# Substitutions in a minibinder against a bacterial DUF386 protein

The target was a bacterial DUF386 domain-containing protein.

Target sequence: MAIFGNIEILKKQIKDTRFSTAFEYLTKVLNEKSEEYKRLKSYNLNAFEKIVLDKNNFALEQTYFSKDREKCFFEAHIKNIDVQFILEGEEIIEVDNIKNLNVYFKYNENMDLIKYGDSNFSSSIKLKKGDIAIFFPDDAHMPCIKINEPIKVIKTVVKVKV

Starting minibinder sequence: QKKKMSKEELRKKMKKIVEKMEKKGGGKGKKMDEEQEELQEEFNELVEIAAEQGFEELLLEFFRRF

In silico complex, binder last:
Amino acid sequence: MAIFGNIEILKKQIKDTRFSTAFEYLTKVLNEKSEEYKRLKSYNLNAFEKIVLDKNNFALEQTYFSKDREKCFFEAHIKNIDVQFILEGEEIIEVDNIKNLNVYFKYNENMDLIKYGDSNFSSSIKLKKGDIAIFFPDDAHMPCIKINEPIKVIKTVVKVKV
Amino acid sequence: QKKKMSKEELRKKMKKIVEKMEKKGGGKGKKMDEEQEELQEEFNELVEIAAEQGFEELLLEFFRRF
């Protein structure tokens, strides 16, 4: 079941040690003096970079403009848990259980990706700077949705091995 | 055992397939039909070719689409 909130609060509440590397990395991302913060702030728009953290964790550091919902899609992952963190900007992520959705892109093992068609009854979560969202394999999610106008988002997504 | 293709040839073919799949499969409540199954199979073959040739960066392009 999806979890979301402010990183400082969730770091204290989540005891599952699978997230230890993710939280250590995100703590550095928040530190304006770190190499990680400086790297994320330095990306040009439309950056998408893989950063290996350890054998069970990697990050997808990215920049983009949030966009119209009609250009977004529901996805899920089987091998990894998503820890999505907003460093700059804001967006909506819609969430639904994979049992409620129809597959239109079957699981591809190399990409660790399933895509789902649209939902009739999803939940919407608004995320801003300092917020995280955690999506488990049953949590289909549709990120990148603009709240009002398209704005620049600096995001990192930690892929945590199940 | 698998045929080899250039990175640019793979990118071009994979992009066309994804565009076709999104036009057919993005609608509310739609289920996969035989044509979508065939497109998915073709796409998966190209992913395998890219993976065997070490084109990880190309595969990452298809995690994120606009």
């Amino acid at each position: 079941m999806a979890i979301f909130g402010n990183i400082e609060i969730l770091k204290k509440q989540i005891k599952d040690t699978r997230f230890s590397t993710a939280f250590e990395y995100l703590t550095k991302v928040l530190n304006e003096k770190s190499e990680e913060y400086k790297r994320l702030k330095s990306y040009n728009l439309n950056a998408f970079e893989k950063i290996v953290l350890d054998k069970n964790n990697f990050a997808l550091e990215q920049t983009y403009f949030s966009k119209d919902r009609e250009k977004c899609f529901f996805e899920a992952h089987i091998k990894n848990i998503d820890v999505q963190f907003i460093l700059e900007g804001e967006e909506i992520i819609e969430v639904d259980n994979i049992k409620n959705l129809n597959v239109y892109f079957k699981y591809n093992e190399n990409m660790d990706l399933i895509k789902y068609g649209d939902s009739n009854f999803s939940s919407s979560i608004k995320l801003k700077k300092g917020d995280i969202a955690i999506f488990f394999p049953d949590d289909a999610h549709m990120p990148c949705i603009k709240i009002n106008e398209p704005i620049k988002v600096i995001k990192t997504v930690v892929k945590v091995k199940v | 055992q698998k045929k080899k293709m250039s990175k640019e040839e793979l990118r071009k073919k994979m992009k066309k397939i994804v565009e076709k799949m999104e036009k057919k499969g993005g609608g509310k409540g739609k289920k996969m039909d035989e044509e979508q199954e065939e497109l998915q199979e073709e796409f998966n073959e190209l992913v395998e070719i890219a993976a065997e040739q070490g084109f990880e960066e190309l595969l990452l392009e298809f995690f994120r689409r606009f």

All structures and binding effects described here were computed, and none is an experimental result.

## Helix 2 and the loop leading into it

Round 1 made Q36→M and F43→Y in the binder's helix 2 and was predicted to be roughly neutral. M36 rested against target Y104, which the glutamine had only grazed, and Y43 met target F105 just as the phenylalanine had. Elsewhere, contacts with target N102 and V103 were lost. The starting design remained the reference, meaning the best design so far, on which each new round was built and against which it was judged.

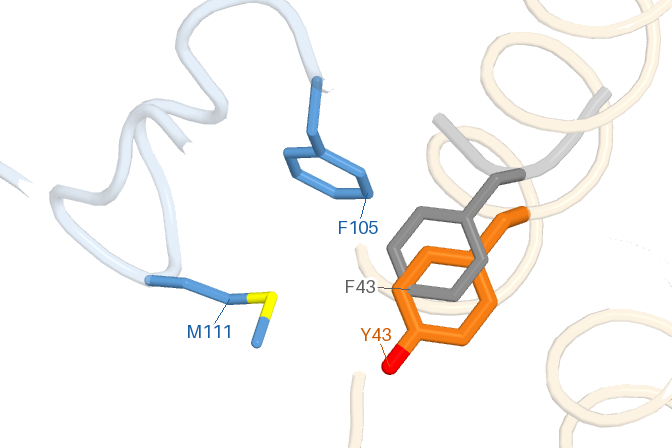
Binder F43→Y beside target F105 and M111, with the old side chain gray, the new one orange and target residues blue. Each close-up shows one of several predicted models, with close polar atoms joined by dashes; some don't hold up in repeat predictions, and the text doesn't count them.

Round 2 paired K28→R in the loop with N44→D in helix 2, and the modelled interaction stayed about the same. The lysine had leaned on target D118, whereas the arginine lay along target S119 and N120, hydrogen bonding to the latter. D44 preserved the hydrogen bond to target N108, plausibly because asparagine and aspartate both offer an accepting oxygen. The reference was unchanged.

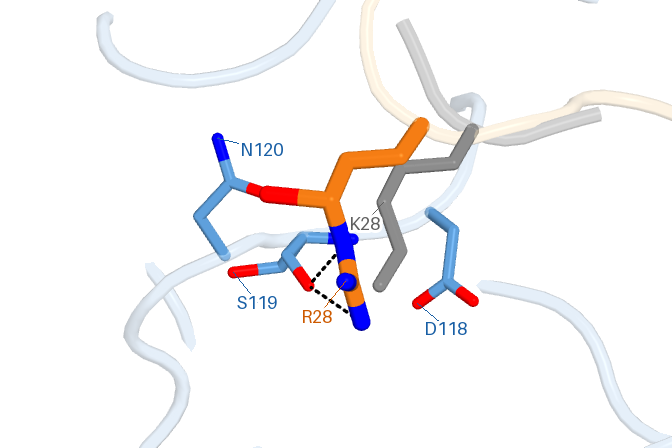
Binder K28→R with target D118, S119 and N120.

Round 3 combined K28→R with F62→M in helix 3, for a predicted gain. Little changed at either site: R28 lay against target D118, and M62 only brushed target M111. Elsewhere, binder Q36 gained a hydrogen bond to the backbone of target Y104, and binder F63 reached target L113. The flexible methionine may have let its neighbor settle, though neither substitution was tested alone. Both entered the reference.

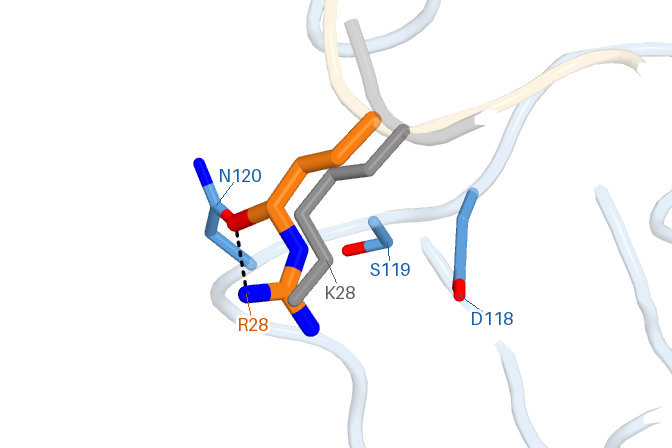
Binder K28→R near the target loop carrying D118, S119 and N120.

Round 4 tried K31→Q in the loop and F63→Q in helix 3, with no clear preference from the calculation. Q31 made weaker contact with target N102 than the lysine had. F63 had touched target F48, L60, H77, M111 and L113, while Q63 retained only F48 and M111. The aromatic ring therefore seemed dispensable despite its broad footprint. Neither substitution was kept.

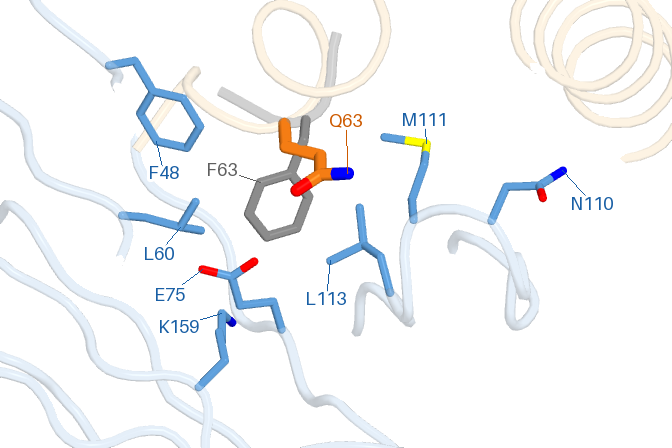
Binder F63→Q among target F48, L60, M111 and L113.

Round 5 introduced R28→L in the loop with E37→F and V47→A in helix 2, and the predicted loss was large. L28 found target E70 and M142 in addition to D118, but F37 gave up the glutamate's salt bridge to target K106 and found no stable partner. A47 scarcely reached target N110, where valine had rested. Binder E41 picked up the bridge to K106, apparently without making up for the losses, and the reference stood.

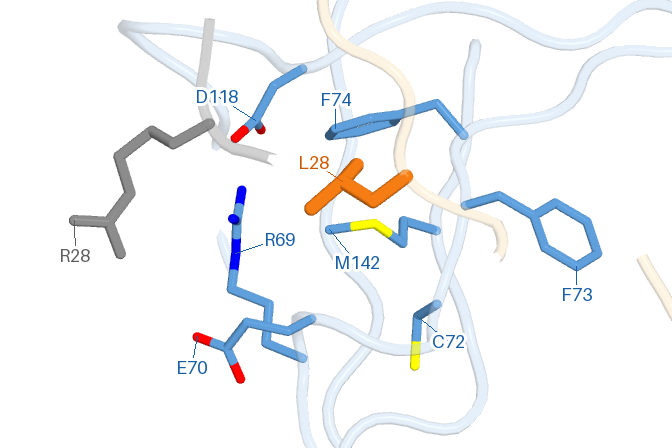
Binder R28→L near target E70, D118 and M142, with the old binder overlaid on the new pose.

## Helix 3 and the target surface around F48, K50 and M111

Round 6 reversed two charges, E22→R in helix 1 and E56→R in helix 3, and was expected to hurt binding. Position 22 had no lasting target contact in either model. E56, however, had formed a salt bridge with target K50, which a positively charged arginine could not replace. That lost pairing was the likelier cause, and both glutamates stayed.

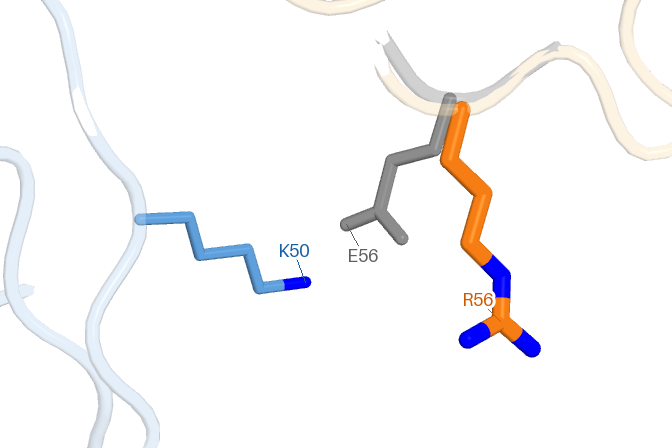
Binder E56→R with target K50.

Round 7, G29→N in the loop plus F63→A in helix 3, was favored by the calculation. Both sites actually lost contacts: N29 lacked the glycine's backbone hydrogen bond to target N102, and A63 only skimmed target M111 and L113. Meanwhile binder E22 settled against target Y104, hydrogen bonded to it and formed a salt bridge with target K115. Removing the bulky ring may have let the binder seat better elsewhere. This design became the reference.

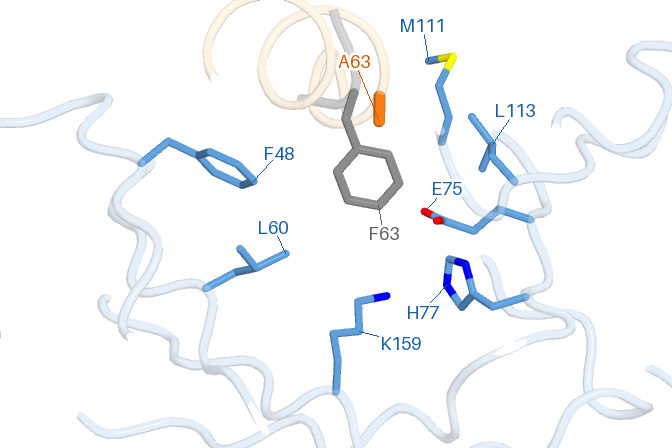
Binder F63→A among target F48, L60, H77, M111 and L113.

Round 8 restored the phenylalanines of helix 3 with M62→F and A63→F, and the modelled interaction got weaker. F62 remained at the fringe of target M111, while F63 again pressed against target F48 and M111. Binder E22 lost its hold on target Y104, however, and binder L60 left target K50. This suggested that bulk here came at the expense of other contacts. M62 and A63 were retained.

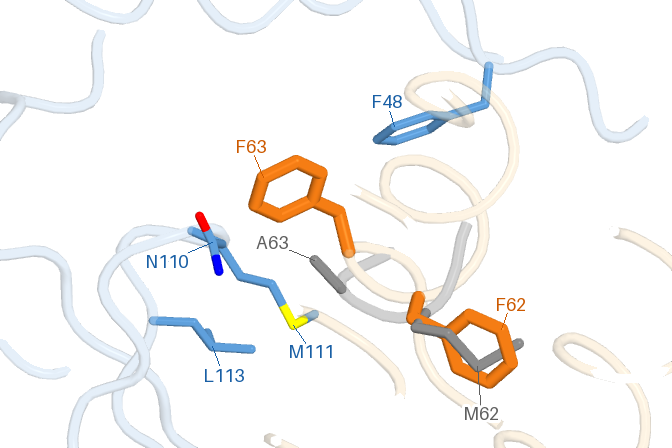
Binder M62→F and A63→F with target F48, N110, M111 and L113.

## The target loop around Y104 and F105, and the binder's periphery

Round 9 made one substitution in each helix, M21→I, N44→D and L59→I, and was predicted to be beneficial. I21 covered target Y104 as well as F105, and I59 sat against target N110 and M111, which leucine had hardly reached. D44 kept the hydrogen bond to target N108. Binder R65 also gained contacts with target K67 and E75. The branched isoleucines plausibly fitted these surfaces better, although no single substitution could be credited. All three were carried forward.

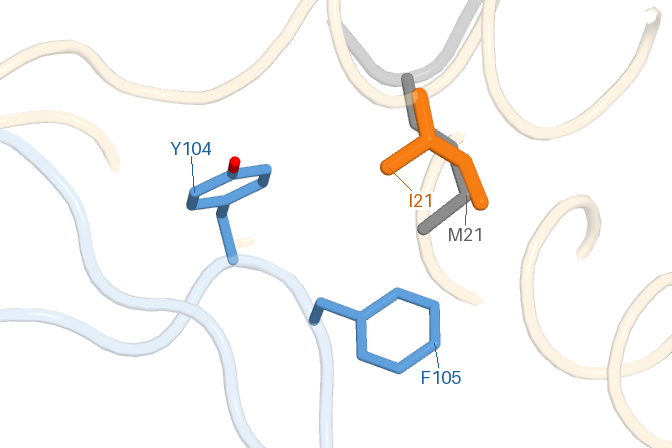
Binder M21→I beside target Y104 and F105.

Round 10 tested G25→A in helix 1 with Q40→N in helix 2 and was strongly disfavored by the calculation. Q40 had lain across target F105 and K106 and hydrogen bonded to the K106 backbone. N40, one methylene shorter, bonded to the backbone of target Y104 instead, while A25 met target F73. The binder shifted, and its I21 came off target Y104 and F105. Glutamine's reach may have helped fix the binder's position. The reference stood.

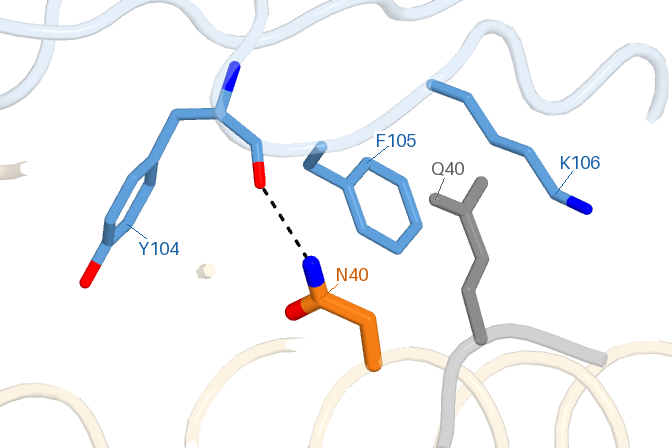
Binder Q40→N with target Y104, F105 and K106.

Round 11 combined Q40→W with F66→A at the binder's C-terminus, giving a large predicted loss. Tryptophan lay against target Y104 and F105 but lacked the hydrogen bond to the K106 backbone. Alanine abandoned the patch that F66 had covered, target N46, F48, Q62 and Y64, and binder R65 lost its backbone hydrogen bond to target K67. Either site could have been responsible, and neither substitution was kept.

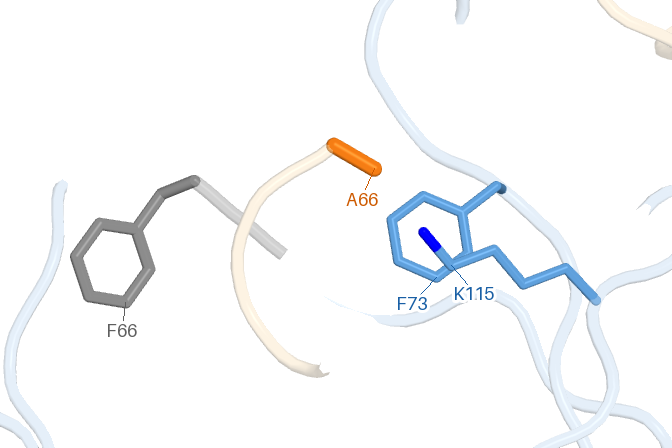
Binder F66→A near target F73 and K115, with the old binder overlaid on the new pose.

Round 12 made Q1→N at the N-terminus and E38→A in helix 2, and was predicted to be essentially neutral. Neither position engaged the target consistently before or after, which fitted the outcome. Binder R65 traded some contact with target E75 and H77 for contact with F73. The reference did not change.

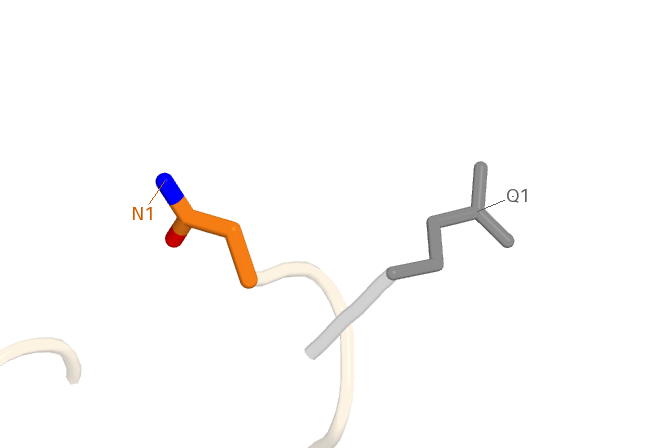
Binder Q1→N, with the old binder overlaid on the new pose and no target residue near enough to draw.

## The C-terminal tail, helix 3 and the interhelical loop

Round 13 brought together V47→A and E48→R in helix 2 and R64→K in the tail, a set predicted to be deleterious. Both helix substitutions loosened the hold on target N110, removing the valine's packing and the glutamate's hydrogen bond. K64 still lay against target F48, but neighboring binder R65 lost its salt bridge to target D82 and its hydrogen bond to H77. The cost may have been shared between these regions, and the set was dropped.

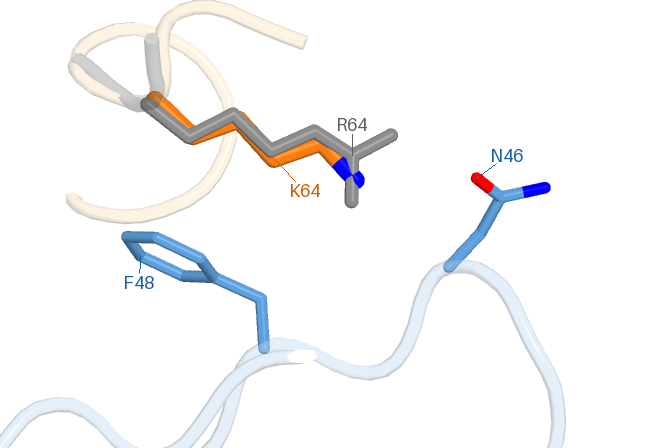
Binder R64→K beside target N46 and F48.

In round 14, A51→T in helix 2 and R64→H in the tail weakened the modelled interaction. Locally, both added contact: T51 reached target N110, and H64 touched target L60 as well as F48. Binder R65, though, lost its salt bridge to target E75 and its backbone hydrogen bond to K67. As in round 13, replacing R64 coincided with a disturbed R65, hinting that the arginine helped position the tail. The reference was retained.

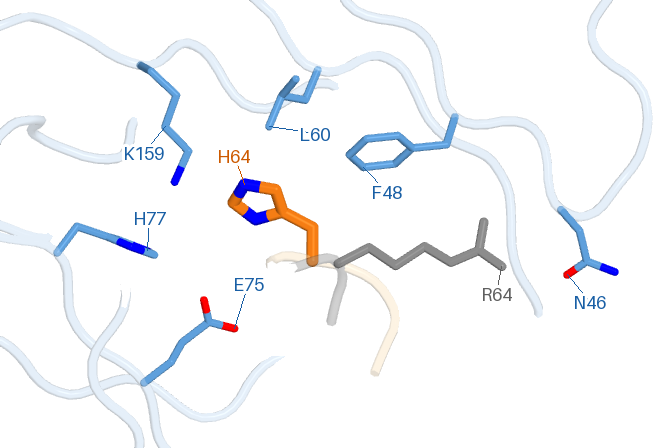
Binder R64→H with target N46, F48, L60 and E75.

Round 15, N29→G in the loop with L60→P in helix 3, was expected to hurt binding severely. G29 recovered the backbone hydrogen bond to target N102. P60 still touched target F48 but no longer K50, and binder E56 lost its salt bridge to that lysine. Binder E22 also parted from target Y104. Proline lacks the amide hydrogen that a helix relies on, so distortion of helix 3 was a reasonable explanation. Both substitutions were discarded.

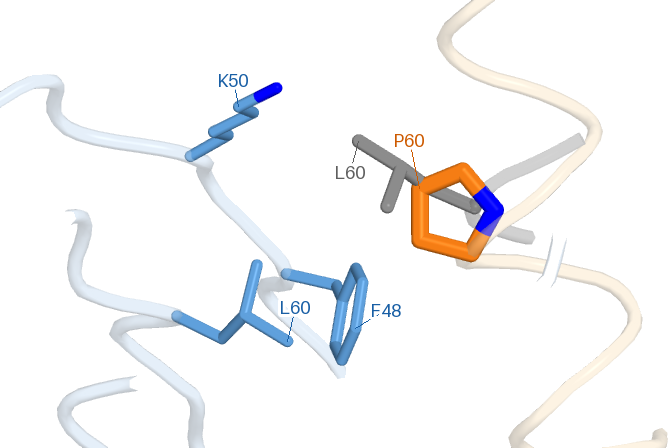
Binder L60→P with the target's F48, K50 and L60.

Round 16 placed G27→R in the loop and Q40→D in helix 2, and the modelled interaction became much weaker. R27 formed a salt bridge with target D118 and touched E70, C72 and F73, but came near the positive charge of target R69. D40 kept only target F105, and its carboxylate could not donate a hydrogen bond as glutamine's amide could. The binder moved, and I21 again left target Y104 and F105, echoing round 10. The reference stayed as it was.

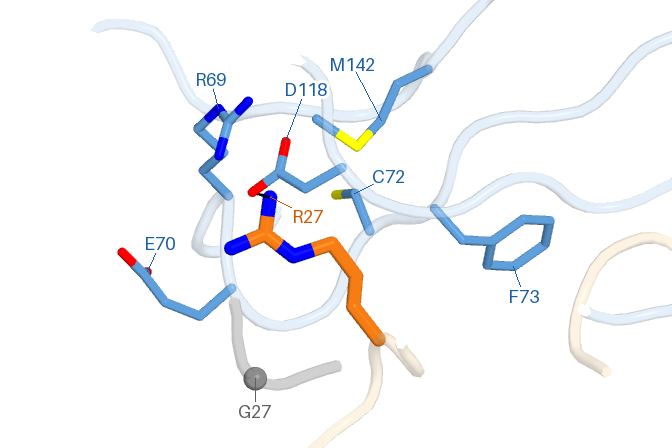
Binder G27→R near target R69, E70, C72, F73 and D118, with the old binder overlaid on the new pose.

Round 17 tried I59→F in helix 3 with F66→L in the tail and produced a predicted loss. F59 kept the same partners, target N110 and M111. L66 left the patch around target Q62 and Y64 for F105 and K115, and the binder repositioned, separating its I21 from target F105 and its E22 from target Y104. Either the larger ring at 59 or the relocated tail might have displaced helix 1. Neither substitution was adopted.

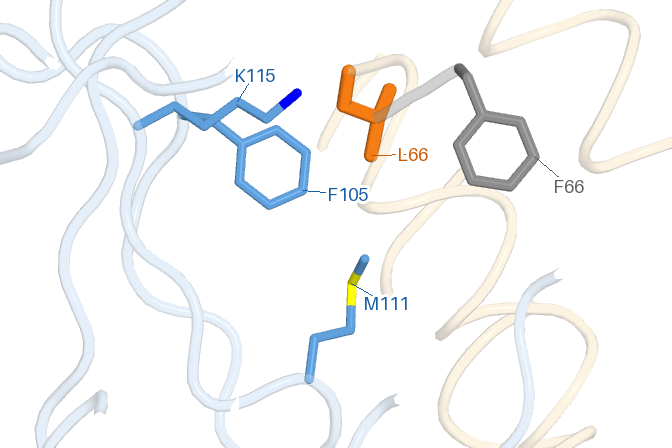
Binder F66→L near target F105, M111 and K115, with the old binder overlaid on the new pose.

Round 18 paired R28→Q in the loop with F66→N in the tail and was expected to help binding. Q28 exchanged the arginine's contacts with target N102 and D118 through N120 for a hydrogen bond between its own backbone and that of D118. N66 hydrogen bonded to target Q62 and nestled against Y64 and C144, suggesting that a small amide suited this partly polar site. Binder N29 and R64 also gained hydrogen bonds, to target N102 and the N46 backbone respectively. Both substitutions joined the reference, their separate effects unresolved.

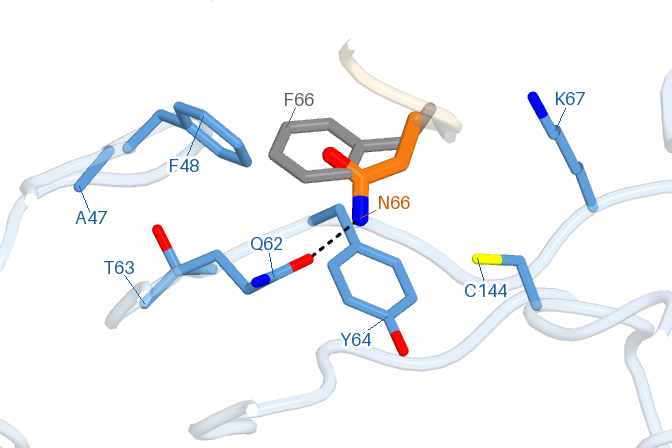
Binder F66→N among target F48, Q62, Y64 and C144.

Round 19 combined G26→L in the loop with M62→L and A63→G in helix 3, and was predicted to be strongly deleterious. None of the new residues held a stable target contact, whereas A63 had rested on target M111. The binder shifted, its R64 lost target N46, and its E22 lost the hydrogen bond to target Y104. Adding glycine to a helix while removing one from a loop may have upset the backbone in both places. The set was not kept.

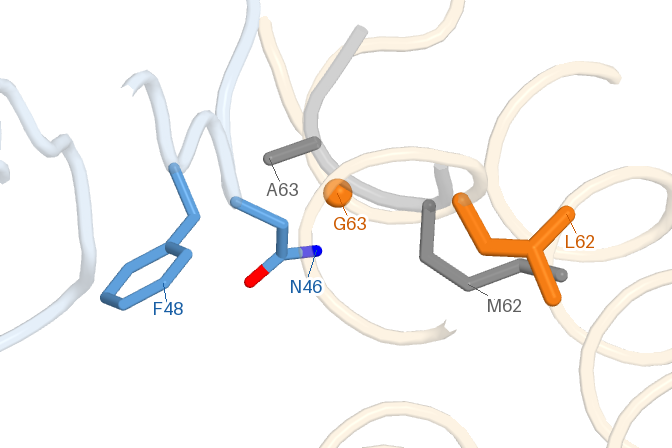
Binder A63→G and M62→L with target N46 and F48, the old binder overlaid on the new pose.

## The whole interface

The best design overall came from round 18 and represented a large predicted gain over the start, with a confidently modelled interface. It carried M21→I, K28→Q, G29→N, N44→D, L59→I, F62→M, F63→A and F66→N.

Final sequence: QKKKMSKEELRKKMKKIVEKIEKKGGGQNKKMDEEQEELQEEFDELVEIAAEQGFEELILEMARRN

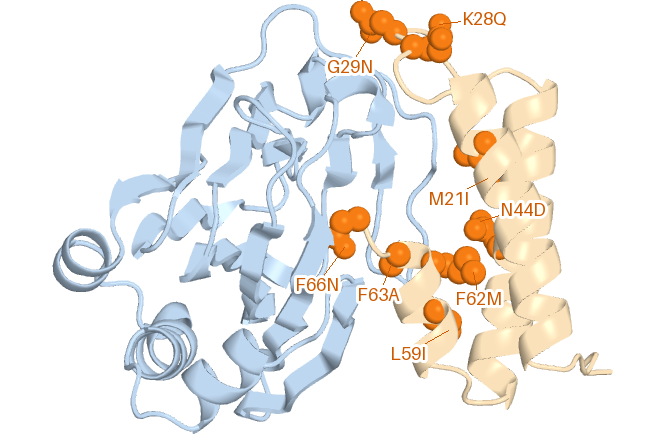
The whole final complex, with the target pale blue, the binder pale orange and side chains that differ from the start as orange spheres.

The predictions favored a binder that surrounded target Y104 and F105 with hydrophobic side chains, here I21, M32 and F43, and secured that loop with polar ones. Binder Q40 bonded to the backbone of target K106, while binder E22 and E37 paired with target K115 and K106. Every round that replaced Q40 gave a large predicted loss, although each included a second substitution. Further along, either asparagine or aspartate at binder position 44 bonded to target N108, and the branched V47 and I59 covered the target's N110 and M111 region.

On helix 3, the calculation favored an acid at 56 and leucine at 60 facing target K50, with methionine at 62 and a small alanine at 63. In the tail it favored arginine at 64 against target N46 and F48, arginine at 65 to pair with target E75 and D82, and asparagine at 66 beside target Q62. In the binder's loop, the amide residues Q28 and N29 accompanied hydrogen bonds to target D118 and N102.

The disfavored designs, all with several substitutions at once, suggested avoiding proline or glycine in helix 3, paired aromatic rings at 62 and 63, a positive charge at 56, a shortened side chain at 47, and replacement of Q40, R64 or the glycines at 25 to 27. Extra local contact repeatedly brought no predicted benefit when the binder lost its hold elsewhere.